Mutating a nanobody against ComFB

A glycine in one helix of the competence protein ComFB, from Gammaproteobacteria, leaves a bare patch of backbone among hydrophobic and charged neighbors. This patch belongs to the site where the nanobody is modelled.

Target sequence: MISISNFYENLVIDQIGRTCEARQLNLDYDATQDIACLALNQLPPRYIRHTIDTIFYIPDEERASIDNAVADAVSNAIDKVTDNPR

Starting nanobody: QVQLVEYGGGSVQAGGYLRLSCVASGSSFFAFTMGWYRQAPGKERELVASILANGITSYADSVKGRFTISRDNAKNTVYLQMNSLKPEDTAVYYCAASRFSDRKPDYWGQGTQVTVSS

Structure prediction before any mutation:
């Protein structure tokens, strides 16, 4: 069995939680999943085997760029889902 | 702020089973890494099992194959299924929640006692 994950998955999910808390949004689980998909689809594909080790050993300059890209993708995704509710 | 409450502790005979649950209050449960820790009297608290927001699980060697962690984000609940229990599993079991980027738990439950008699 191959065990791999997208590098951004847990970063995006963490950022959704932080941003929803900061904005005092109480979104249901379906909306949260839609936001995660939209955000991940805006980020480059990057697949890894060792999620925790890979994320915690990233150099500081690269980490800041990653954090900014994740924050932007999540903010855009939240705006899309909350501006166009079904 | 997250509050965690454990359920399902008790006494069983060796070879038995228990299922612990931990219900979280507060927003953003889906984003937390959830974990079960245990502490026997006079021992250090140890990580037993963890589950990341994306579902990746990890287990202490002493429980692999016997314990299973799972989560239900719709119910803000994390579970620990404990099979083939041994007297050395006797401990207070704690539910914990962490931000993904943190290396230690941010929130703890009050604990539930598990006692396994021979």
């Amino acid at each position: 069995m191959i065990s791999i994950s997208n590098f951004y998955e847990n970063l995006v999910i963490d950022q959704i939680g932080r941003t929803c808390e900061a904005r005092q949004l109480n979104l249901d689980y379906d909306a949260t999943q839609d936001i995660a998909c939209l955000a991940l689809n805006q980020l480059p594909p990057r697949y890894i085997r060792h999620t925790i080790d890979t994320i915690f050993y990233i150099p500081d300059e690269e980490r800041a760029s990653i954090d900014n890209a994740v924050a932007d993708a999540v903010s855009n995704a939240i705006d899309k889902v909350t501006d166009n509710p079904r | 702020q997250v509050q965690l409450v454990e359920y399902g502790g008790g006494s069983v005979q060796a070879g038995g089973y228990l299922r612990l649950s931990c219900v979280a209050s507060g927003s953003s449960f889906f984003a937390f890494t959830m974990g079960w820790y245990r502490q026997a009297p006079g021992k250090e608290r140890e990580l037993v099992a963890s589950i990341l927001a994306n579902g990746i699980t990890s287990y202490a060697d002493s429980v692999k194959g016997r314990f299973t962690i799972s989560r239900d984000n719709a119910k803000n609940t994390v579970y620990l299924q404990m099979n083939s229990l041994k007297p050395e599993d006797t401990a207070v079991y704690y539910c914990a929640a962490s931000r993904f980027s943190d290396r230690k738990p941010d929130y703890w439950g009050q604990g539930t006692q598990v006692t396994v008699s021979s």

All structures and effects here come from comparing predicted complexes, and none is measured. Numbering runs sequentially along each chain, without an antibody scheme. Each design mutates the best one so far, called the parent.

What happens with A31L, in CDR1, where the alanine rests against target I13?

Result: Computed binding goes down. The leucine only grazes target I13, I16, G17 and T32, and the nanobody shifts, with its S28 losing target E21 and its F30 losing target I13. Leucine may fit this spot awkwardly.

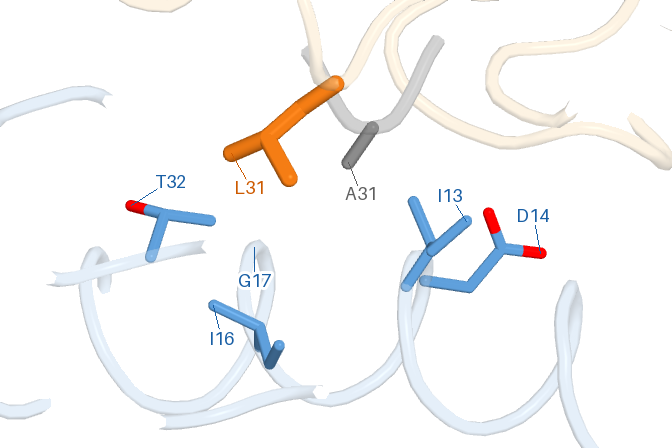
A31L beside target I13, I16, G17 and T32, with the old side chain gray, the new one orange and target residues blue. The close-ups each come from a single predicted structure, whose polar contacts are dashed; the description keeps to bonds found in a majority of the models.

How does S101I fare, replacing a CDR3 serine that hydrogen-bonds to target R18?

Result: The modelled interaction is about as strong as before. Isoleucine brushes target D14 and F56 and gives up the hydrogen bond, which therefore seems dispensable.

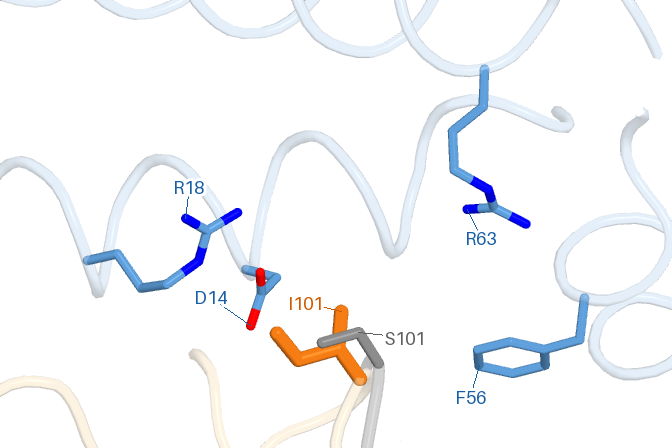
S101I with target D14, R18 and F56.

What does R99H do in CDR3, where the arginine forms a salt bridge with target E21?

Result: Computed binding holds level. Histidine hydrogen-bonds to target D14 and lies against R18, while binder D102 gains a salt bridge to that arginine. These contacts may offset the lost one.

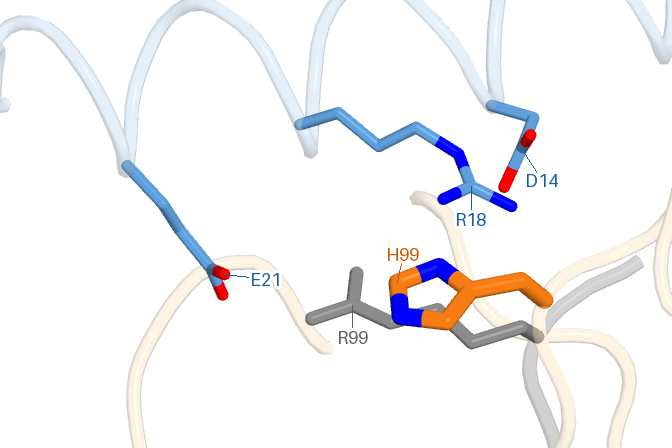
R99H among target D14, R18 and E21.

What about F30W, enlarging the CDR1 ring that covers target I13, I16, G17 and T32?

Result: Predicted binding hardly changes. Tryptophan covers the same residues, so the patch appears to accept either ring.

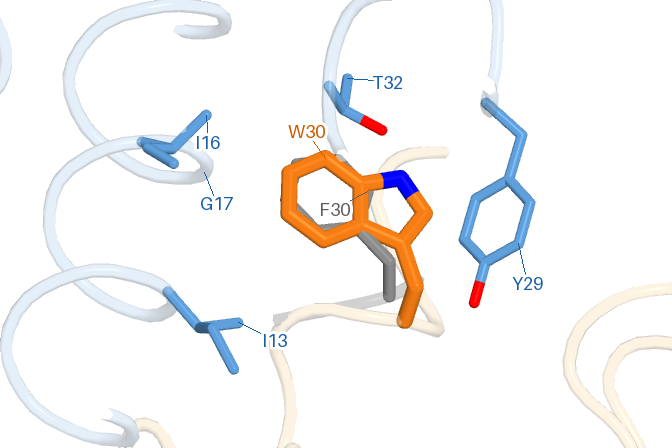
F30W at target I13, I16, G17 and T32.

What follows from A31Y, which puts a ring in place of the alanine touching target I13?

Result: The design ties with the parent by the score. Tyrosine lies against target I13, I16 and G17. Binder S28 and F30 lose the same contacts as with leucine, but the ring's closer packing may compensate.

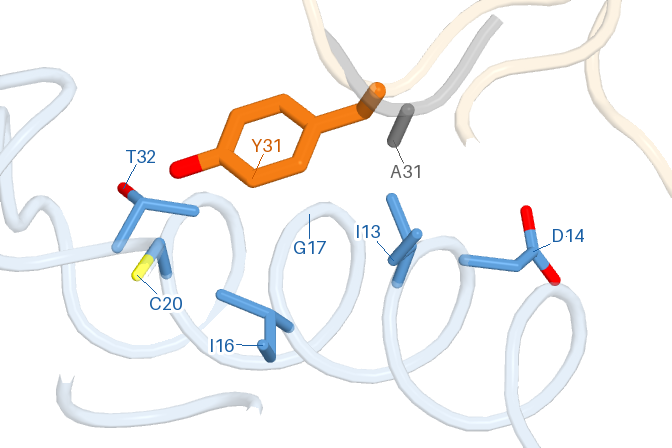
A31Y near target I13, I16 and G17.

How does F100L compare, given that this CDR3 phenylalanine nestles among target N10, L11, D14 and I55?

Result: Computed binding stays about the same. Leucine keeps those contacts and adds a backbone hydrogen bond to target D14, suggesting that a ring is not required.

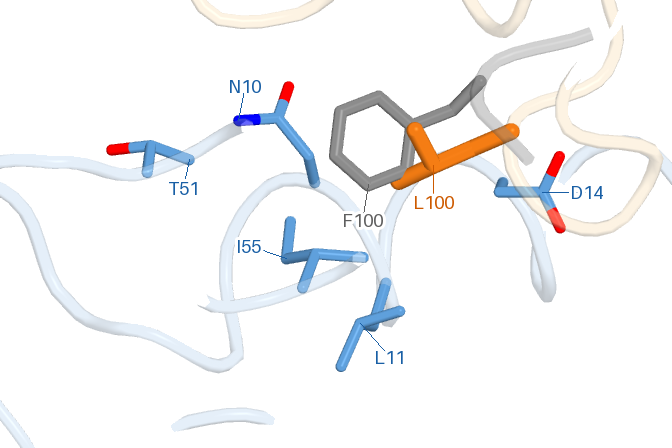
F100L among target N10, L11, D14 and I55.

What comes of S28E, at a CDR1 serine that sits against target G17 and E21, hydrogen-bonding to the glycine's backbone and to the glutamate?

Result: The modelled interaction gets far weaker. The nanobody can no longer be placed reliably. Repulsion between the new carboxylate and target E21 is a plausible cause.

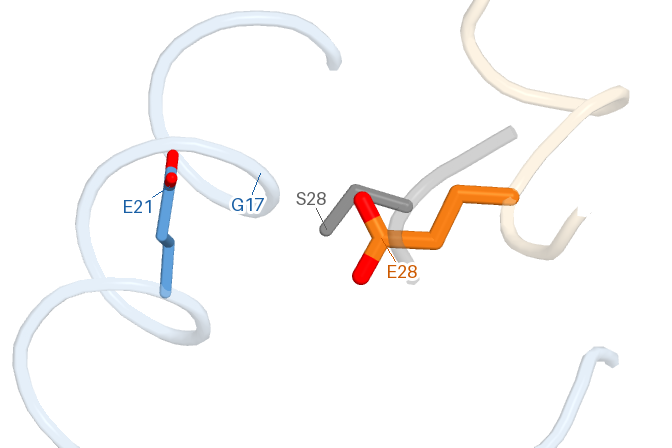
S28E with target G17 and E21.

What is the effect of R103P, where the CDR3 arginine leans on target F56?

Result: Predicted binding is essentially unchanged. Proline makes no consistent contact with the target, so the arginine's contact probably contributes little.

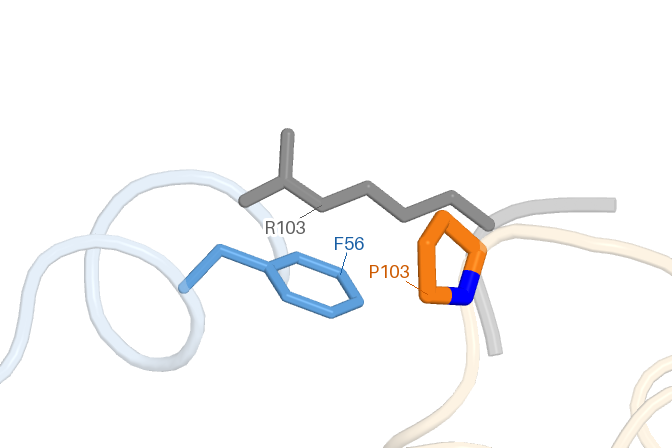
R103P and target F56.

What does S27R do at a CDR1 serine that only skims target E21?

Result: Computed binding remains level. Arginine lies along target E21 and hydrogen-bonds to N26 and the backbone of L25. Such bonds at an exposed rim may merely replace bonds to water.

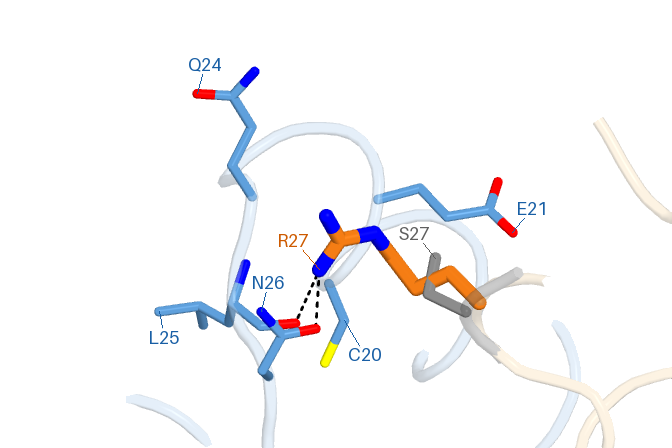
S27R near target E21, L25 and N26.

How does S101T fare, adding a methyl group to the serine that hydrogen-bonds to target R18?

Result: The modelled interaction gets stronger, and this design becomes the parent. Threonine keeps the bond, and neighboring binder F100 now reaches target T51. Isoleucine is also branched but brought no gain, so the benefit may come from combining a branch with a hydroxyl.

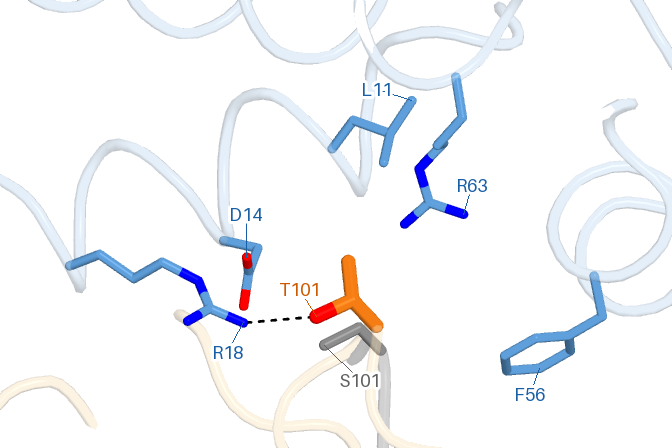
S101T with target D14, R18 and F56.

What happens with D102M, at a CDR3 aspartate in faint contact with target F56?

Result: This mutation is predicted to weaken binding. Methionine gets no better hold on target F56. Despite new contacts elsewhere, binder F100 loses target D14 and T51, and binder R103 loses F56, so the aspartate may help shape the loop.

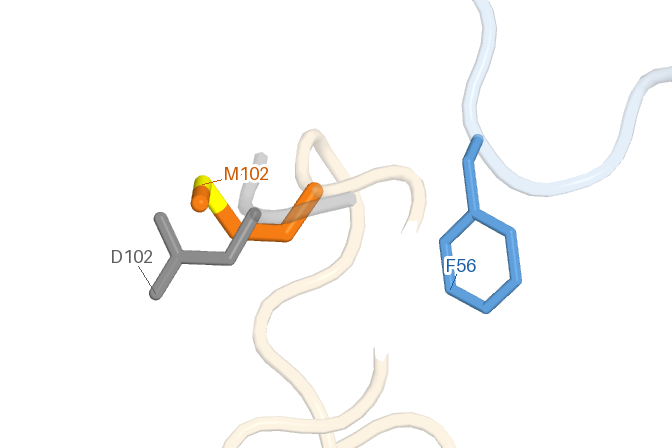
D102M and target F56.

What about N54E in CDR2, where the asparagine hydrogen-bonds to target E9 and N10, and also holds N10 through its backbone and by packing?

Result: Computed binding drops sharply. No dependable binding arrangement emerges. Glutamate lacks the amide's hydrogen-bond donor and would bring negative charge beside target E9, either of which could undo this polar cluster.

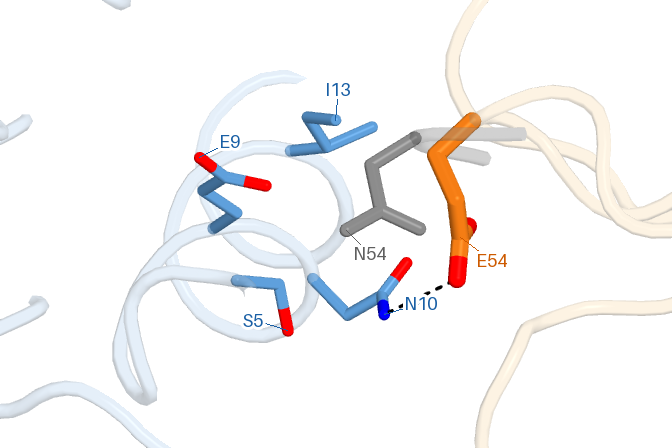
N54E with target E9, N10 and I13.

What does A53P do in CDR2, where the alanine touches target I13 and makes a backbone hydrogen bond to N10?

Result: The design is superior by the score and becomes the parent, with T101 retained. Proline keeps the contact with target I13, though the hydrogen bond disappears. The contacts don't explain the gain, but proline may stiffen the loop in a suitable shape.

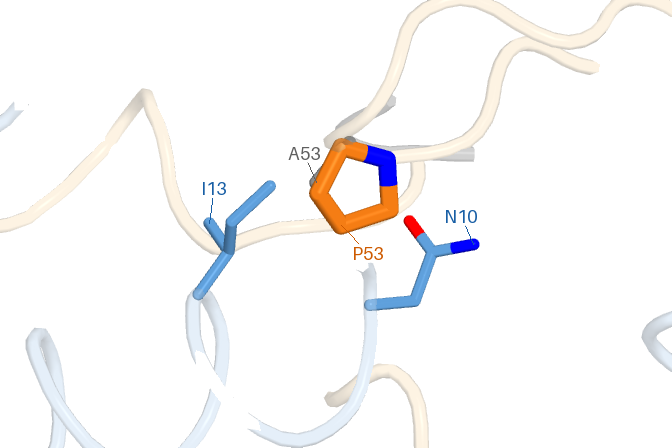
A53P beside target N10 and I13.

How does F100I compare, with the phenylalanine now touching target N10, L11, D14, T51 and I55?

Result: The modelled interaction gets weaker. Isoleucine loses target L11 and T51. Since leucine was tolerated and kept the L11 contact, branching next to the backbone may be the difficulty.

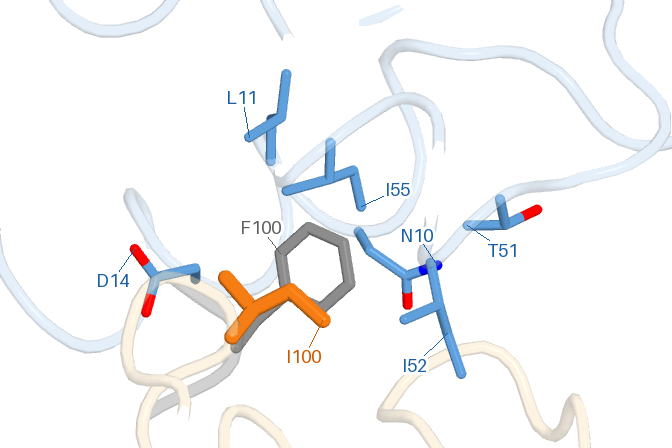
F100I among target N10, L11, D14, T51 and I55.

What follows from F100Y, adding a hydroxyl to the same ring amid target N10, L11, D14, T51 and I55?

Result: Computed binding goes up, and Y100 joins P53 and T101 in the parent. Tyrosine keeps target N10, L11, D14 and I55 but loses T51. No new hydrogen bond appears, so the contacts leave its advantage unexplained.

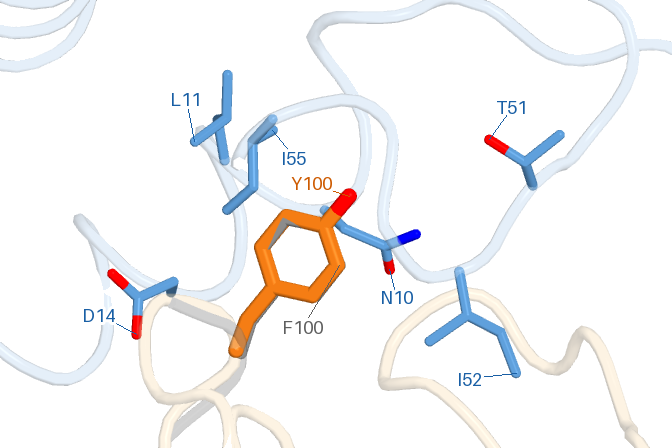
F100Y among target N10, L11, D14, T51 and I55.

What comes of R99D, reversing the charge of an arginine that pairs with target E21 and lies against the like-charged R18?

Result: The design is far inferior by the score. Aspartate sits near target D14, the nanobody shifts, and binder S28 loses target E21. Histidine did without the salt bridge at no cost, so repulsion from the target's acids is the likelier cause.

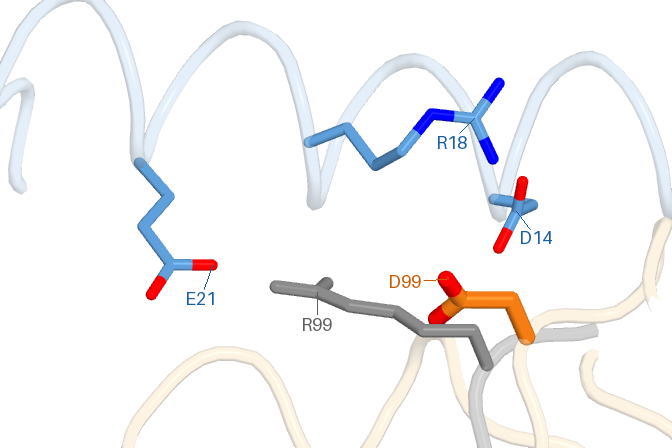
R99D among target D14, R18 and E21.

What is the effect of Y100T, where the tyrosine contacts target N10, L11, D14 and I55?

Result: The mutation is predicted to weaken binding greatly. Threonine touches target N10, D14 and F56 but loses L11 and I55. Branched like isoleucine, yet smaller and more polar, it probably leaves that hydrophobic surface uncovered.

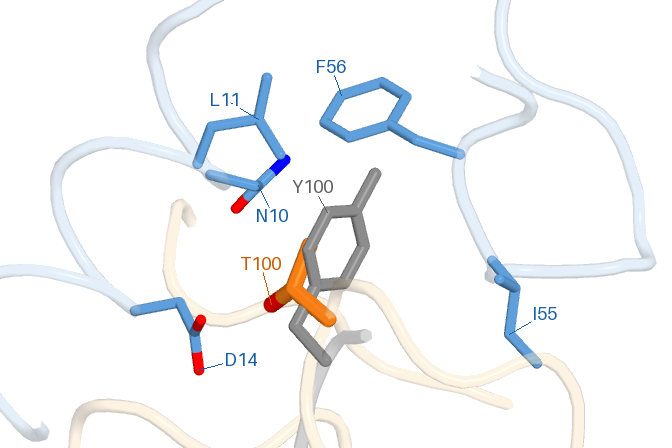
Y100T with target N10, L11, D14, I55 and F56.

How does S28Y fare, replacing the serine that hydrogen-bonds to target E21 and the backbone of G17?

Result: Computed binding shows no real change. Tyrosine lies across target G17, C20 and E21 and hydrogen-bonds to the backbone of C20 and L25. With bulk tolerated here, charge looks the better explanation for glutamate's effect.

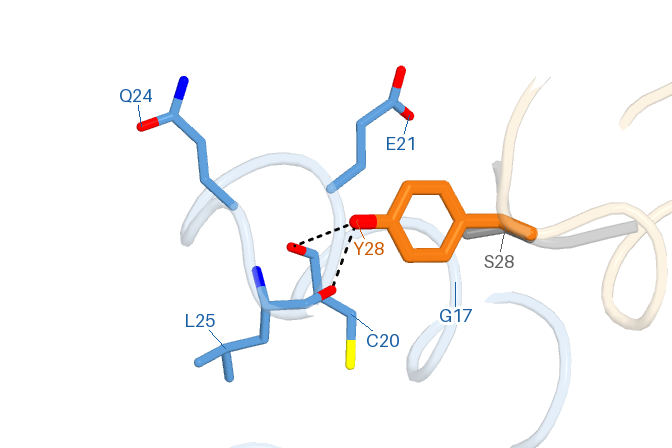
S28Y near target G17, C20, E21 and L25.

The best design overall carries A53P, F100Y and S101T. It is far superior to the start by the score, and its predicted interface is moderately confident.

Final nanobody: QVQLVEYGGGSVQAGGYLRLSCVASGSSFFAFTMGWYRQAPGKERELVASILPNGITSYADSVKGRFTISRDNAKNTVYLQMNSLKPEDTAVYYCAASRYTDRKPDYWGQGTQVTVSS

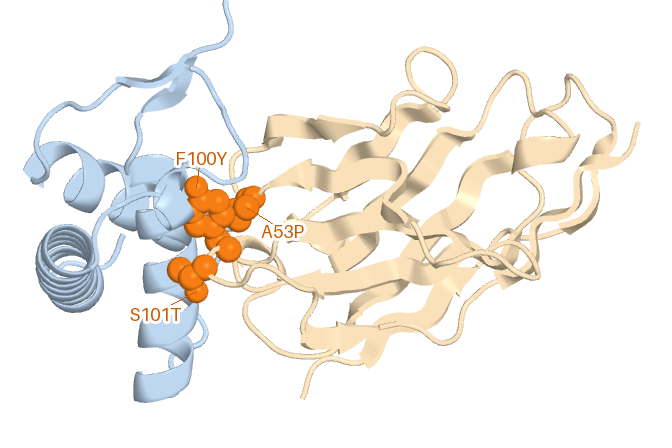
The final complex, with the target pale blue, the binder pale orange and side chains that differ from the start as orange spheres.

What does this target want from a binder? The predictions favor an interface along the target helix from E9 to E21, with all three loops taking part. In CDR3, binder position 100 needs a side chain that reaches target L11 and I55, with tyrosine best, phenylalanine or leucine acceptable, and isoleucine or threonine unfavorable. Threonine at 101 suits target R18, and aspartate at 102 is preferred to methionine. In CDR2, the predictions favor proline at 53 against target I13 and asparagine at 54 bonding to target E9 and N10.

In CDR1, phenylalanine or tryptophan at 30 covers the patch around target G17, serine or tyrosine serves at 28, and alanine or tyrosine is preferred to leucine at 31. Binder positions 27 and 103 seem to matter little. Above all, the predictions favor keeping acidic side chains out of binder positions 28, 54 and 99, which face the target's own E9, D14 and E21.